# Interface variants of a minibinder against the molybdopterin synthase sulfur carrier subunit

The binder covered a surface of the molybdopterin synthase sulfur carrier subunit made up of a largely hydrophobic face of β-strands, an adjoining helix, nearby loops and the C-terminal tail. It was a 94-residue minibinder that met this surface mainly through its third and fourth helices.

Target sequence: MAVEILYFAWVRQKVGKGAERIALPPGATDIAGLMAHLAAQSPGHAEAFAHGKQIRAAVNQEFVAPGHPVKDGDEVAFFPPVTGG

Starting binder sequence: GKKERKAAKKKLKELDKAMKKAEKVSVKDFEKAADKVIDIMDEIGKLLGLKDLRKNLKLFRKDVKESAKEGSSGRHRSLVGLRYMREFIKMQLQ

Backbone model:
Amino acid sequence: MAVEILYFAWVRQKVGKGAERIALPPGATDIAGLMAHLAAQSPGHAEAFAHGKQIRAAVNQEFVAPGHPVKDGDEVAFFPPVTGG
Amino acid sequence: GKKERKAAKKKLKELDKAMKKAEKVSVKDFEKAADKVIDIMDEIGKLLGLKDLRKNLKLFRKDVKESAKEGSSGRHRSLVGLRYMREFIKMQLQ
């Protein structure tokens, strides 16, 4: 199972890259699980996802909740939160 | 206040038009179209006092410039980012 990951703005800066393609372990079936897996990939990833509830996610260009499933071939994007709301 | 919110809502209509143009133009013209979208977003950020949005827009403008070197895949990634920022702005004006 493989997914394309996009990172934007300060998330991109912490991770150190704008995109990557990764294979997921079979147990990483939703956005929350994907974020936990990504957080373990490097210190930059860990720092970016340390406040995971502040990061917004989109799957195939639609914003989703952390419980949203992730499938083979999905494109997942992570965005910074914006203060004031 | 109310004046700033009304002005921002008017700017949102301009933002929508600029977004539609950015979605239509070729890879060659995309960076210029995206830059205009970001300018309008920054103006809205100024009107609403959204400091963190404006900081993220500066970083995102750099992302767009770097992505422009990657052809259509870079354009795709930049469009995703633009849509995110537009959605956030719309939420602030509800």

All structures and outcomes described here were predicted computationally, and none was measured. Each variant was compared with the template, meaning the best design up to that point. Changes always refer to binder residues.

## L50F and E66Q

The L50F and E66Q substitutions together were about neutral for predicted affinity. In a binder loop, L50 had grazed target T83, whereas the larger F50 lay against tail residues T83 and G84. On helix 3, Q66 gave up the glutamate's marginal contact with target R12. The starting design remained the template.

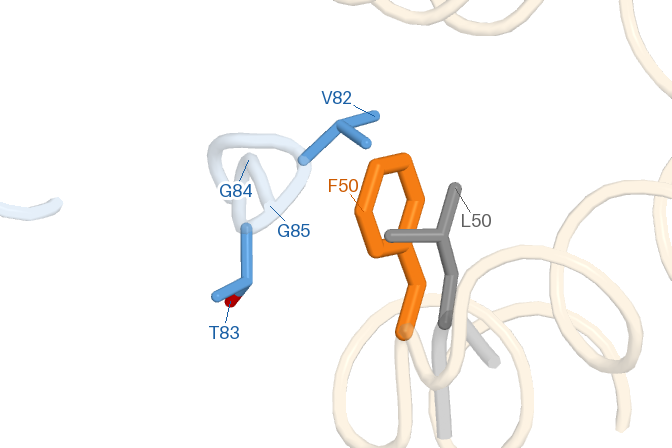
L50F is shown near target V82, T83, G84 and G85, with the old side chain gray, the new one orange and target residues blue. Throughout, dashed lines are the polar contacts of just the one model drawn; the description keeps to bonds found in a majority of the models.

## G81Q

Relative to the template, G81Q weakened the predicted interaction and was not kept. G81, on helix 4, had lightly touched target F8 and F79. The variant could not be placed on the target with confidence, so its contacts were unknown. Glutamine plausibly needed more room than these rings allowed.

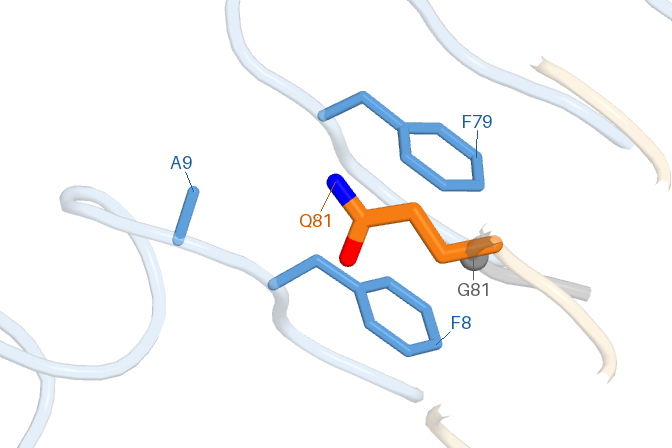
G81Q is shown with target F8, A9 and F79.

## L53M and E66D

L53M with E66D did little to move predicted binding, and neither was retained. Methionine rested on target V82 as leucine had, while aspartate, like glutamate, only brushed target R12. Both changes thus preserved the local chemistry of helix 3. Elsewhere, binder F88 gained contact with target T83, and binder N56 lost contact with target A9.

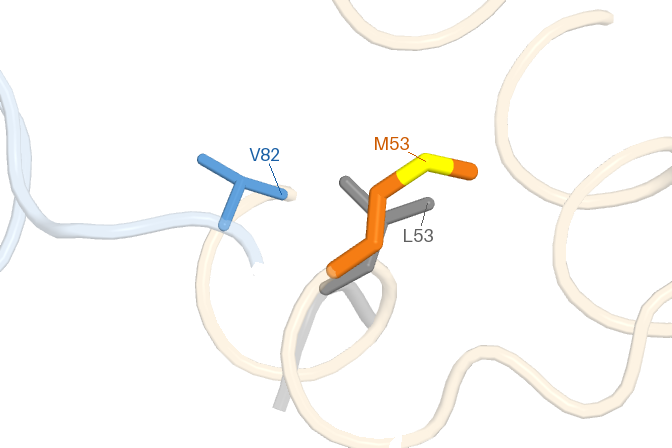
L53M is shown beside target V82.

## E87D

The E87D variant was predicted to engage the target about as strongly as the template, which stayed in place. E87, on helix 4, had leaned against target F63, but the shorter aspartate made no lasting contact. That contact therefore appeared dispensable.

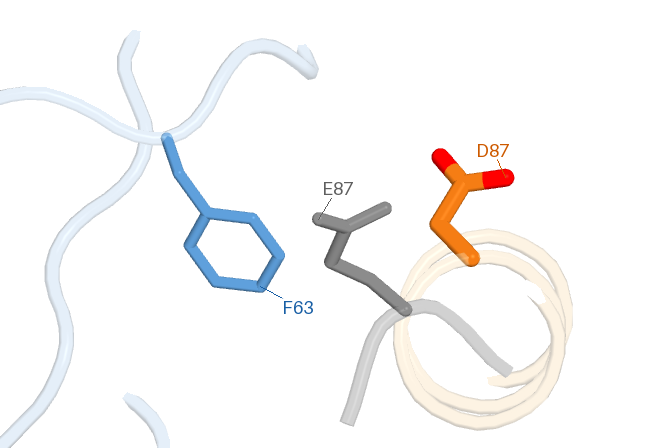
E87D is shown beside target F63.

## R77I

R77I registered as probably neutral for computed affinity and was not adopted. The helix 4 arginine had lain against target L6, and isoleucine reached both L6 and F8. A branched hydrocarbon suits such a patch, but the added contact brought no evident benefit.

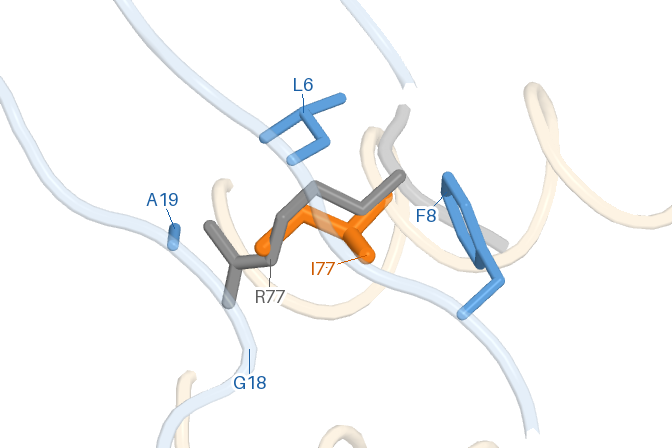
R77I is shown with target L6, F8, G18 and A19.

## D63L and E87L

After D63L and E87L, predicted affinity was reduced, and the pair was discarded. On helix 3, D63 had formed a salt bridge with target R12 and a hydrogen bond to the backbone of target A9, while E87 had rested on target F63. The variant had no reliable bound arrangement. Leucine can make neither polar interaction, and the contact at 87 had seemed dispensable, so D63L was the likelier cause, although it was not tested alone.

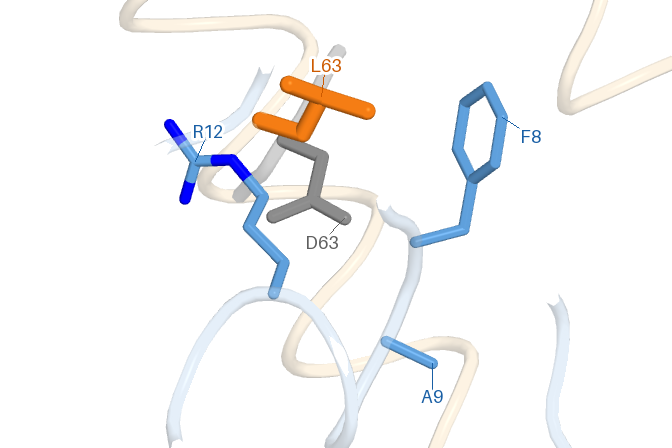
D63L is shown with target F8, A9 and R12.

## Y84L

The Y84L substitution greatly enhanced predicted affinity, and this variant became the template. From helix 4, tyrosine had contacted target F63 and F79. Leucine kept both and added target A58 and Q61. The compact, branched side chain probably settled among these residues more closely than a long, flat ring could.

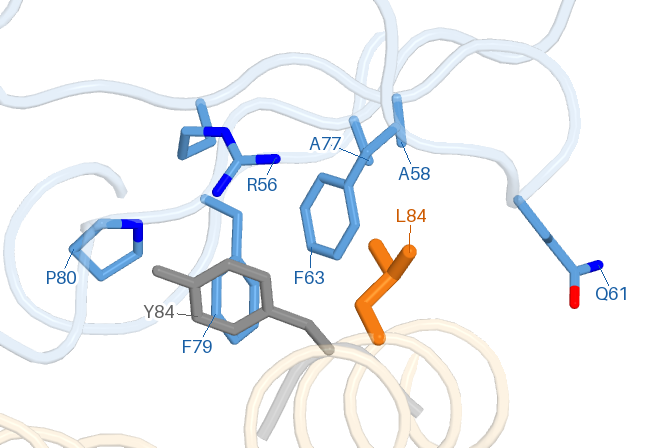
Y84L is shown among target residues including A58, Q61, F63 and F79.

## R83A and M85K

Relative to the template, R83A with M85K made the modelled interaction neither clearly stronger nor weaker. On helix 4, alanine lost the arginine's hydrogen bond to target Q61, and lysine lost the methionine's contact with target F79. The binder also shifted, bringing its R77 against target F8 and G18 and near the like-charged R12. Binder N56 parted from target A9 and P80, and binder L59 from A9. The contacts did not readily explain why these losses were tolerated. Neither change was kept.

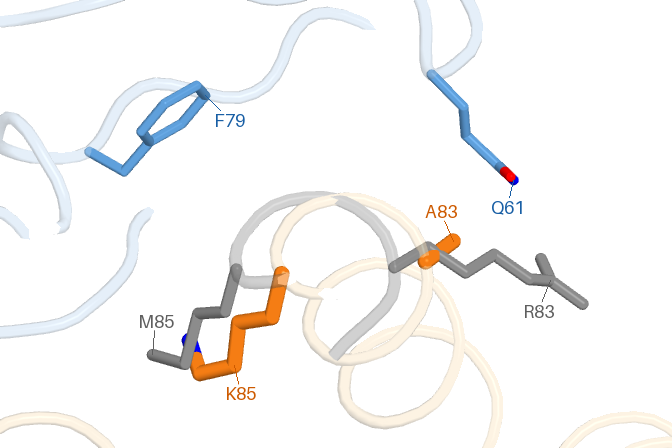
R83A and M85K are shown with target Q61 and F79.

## L53F

L53F left predicted binding essentially where it was and was not carried forward. Phenylalanine met target V82, as leucine and methionine had. This tail residue seemed to accept hydrophobic partners of several shapes without rewarding extra bulk.

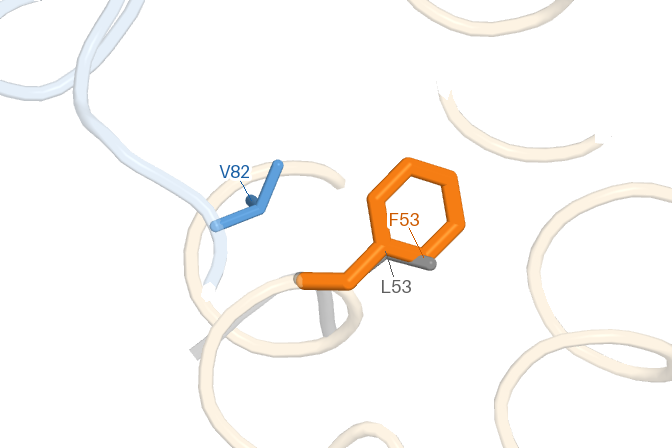
L53F is shown beside target V82.

## S67D

The S67D variant was predicted to engage the target more strongly than the template, and replaced it. S67, on helix 3, had made no stable contact, whereas aspartate formed a salt bridge with target R12. A further carboxylate one turn from binder D63 probably complemented that arginine's charge. Binder R77 also gained contacts with target F8 and G18, although it came close to the positive R12.

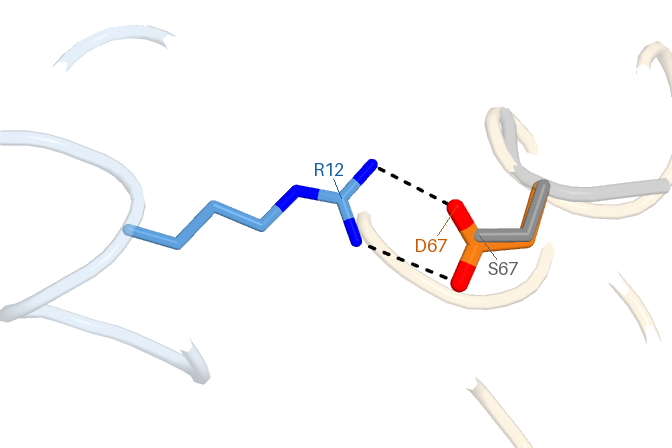
S67D is shown beside target R12.

## E66P

E66P registered as a loss of computed affinity and was rejected. In this template, E66 also formed a salt bridge with target R12, which proline scarcely reached. Binder L53, N56 and F88 lost contacts with target V82, A9 and R56, respectively, although F88 gained target T83. Proline lacks both the charge and a backbone amide hydrogen, so it may have distorted helix 3 as well as removing the bridge.

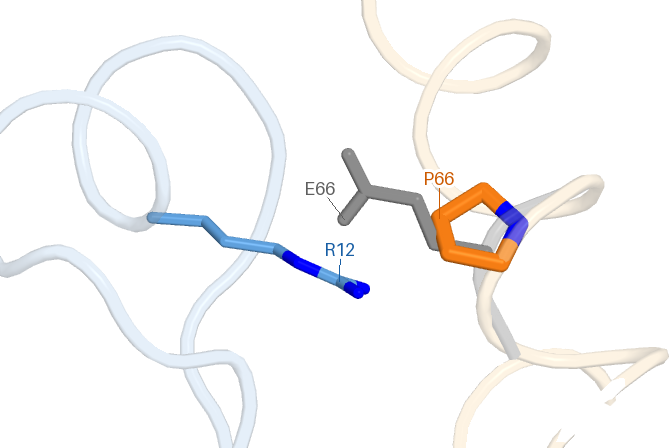
E66P is shown beside target R12.

## L84W

After L84W, predicted affinity was sharply reduced, so leucine was retained. Tryptophan contacted target F63 and F79 but lost A58 and Q61, repeating the pattern of tyrosine. Binder R77 also separated from target F8 and G18, and binder M85 from target F79. The bulky ring probably held helix 4 away from the strands.

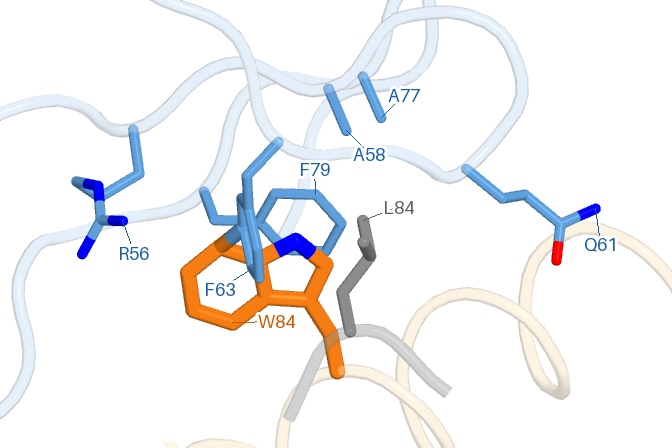
L84W is shown with target R56, A58, Q61, F63, A77 and F79.

## D67A and R77Y

The D67A and R77Y substitutions together were about neutral for predicted affinity. The salt bridges from binder positions 66 and 67 to target R12 both disappeared. Y77 kept the arginine's contacts with target L6, F8 and G18, added contacts with Y7 and R12, and hydrogen-bonded to R12 and the Y7 backbone. These gains, with the removal of a positive charge near R12, may have offset the lost bridges. The template was unchanged.

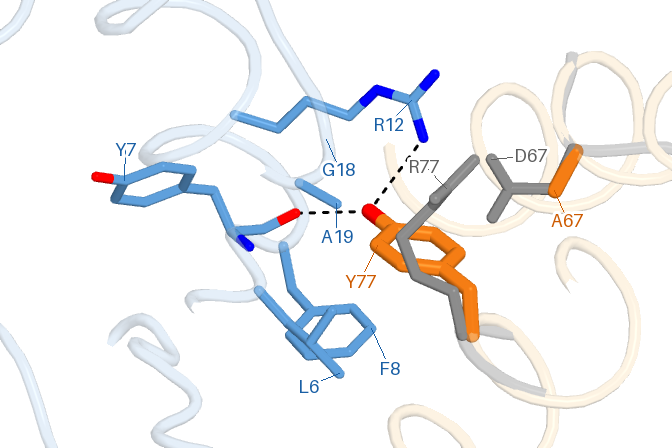
D67A and R77Y are shown with target L6, Y7, F8, R12, G18 and A19.

## D52H and R77W

Relative to the template, D52H with R77W left the modelled interaction about as strong, and neither was adopted. On helix 3, H52 traded the aspartate's slight contact with target T83 for contact with the terminal G85. W77 lay on target L6 and A19, giving up F8 and G18 but removing the like charge near R12. These exchanges may have cancelled, or each may have mattered little.

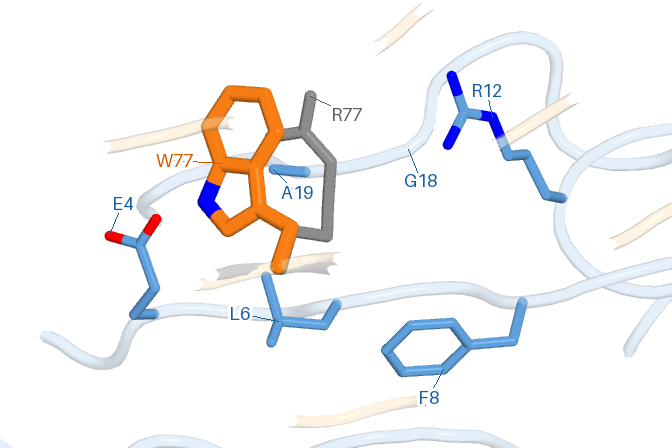
R77W is shown with target E4, L6, F8, R12, G18 and A19.

## V80F and Q92F

V80F with Q92F, both on helix 4, impaired predicted binding and was set aside. V80 had sat against target L6, F8 and Q61. F80 kept L6 and Q61 but exchanged F8 for E75 and A77, while binder R77 lost target F8 and G18. F92 lost the glutamine's faint contact with target V82. Crowding at position 80 was a plausible cause, but the changes were not separated.

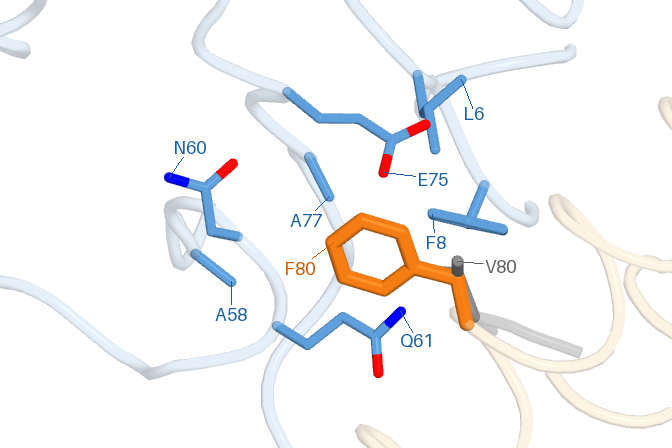
V80F is shown among target residues including L6, F8, Q61, E75 and A77.

## F60L and F88V

The variant carrying F60L and F88V was predicted to engage the target more strongly than the template, and both changes were kept. On helix 3, L60 only skimmed target F8, against which phenylalanine had rested. On helix 4, F88 had contacted target R56, P81 and V82, whereas V88 contacted F63, F79 and V82. Valine thus joined binder L84 on the target's aromatic pair. The smaller side chains may have allowed closer seating, but neither could be credited alone.

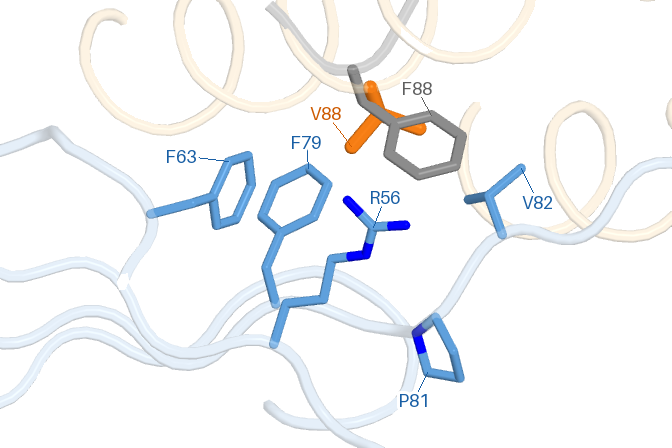
F88V is shown with target R56, F63, F79, P81 and V82.

## The design combining F60L, S67D, Y84L and F88V

The best design overall carried these four changes. It ranked far above the starting design, and its interface was predicted with confidence.

Final binder sequence: GKKERKAAKKKLKELDKAMKKAEKVSVKDFEKAADKVIDIMDEIGKLLGLKDLRKNLKLLRKDVKEDAKEGSSGRHRSLVGLRLMREVIKMQLQ

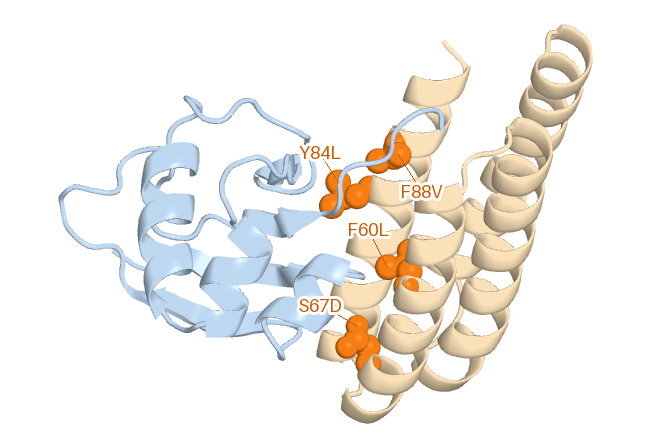
The whole final complex is shown with the target pale blue, the binder pale orange and the side chains that differ from the start as orange spheres.

## What the predictions favored

On helix 4, the predictions favored compact hydrophobic side chains facing the target's strands. The clearest case was leucine at binder position 84, against target A58, Q61, F63 and F79. It was flanked by binder V80, on target L6 and F8, and binder V88, on target F63, F79 and V82, although the evidence for both valines came from paired changes.

On helix 3, they favored acidic residues at binder positions 63, 66 and 67 around target R12, with D63 also bonding to the target A9 backbone. Binder position 53 accepted each hydrophobic residue tried, and position 77 tolerated varied side chains. Variants that added contact with the target's tail from positions 50 or 52 showed no advantage.

The predictions argued against large aromatic rings at binder position 84 and possibly 80, glutamine in place of G81, proline at 66 and, probably, loss of the carboxylate at 63.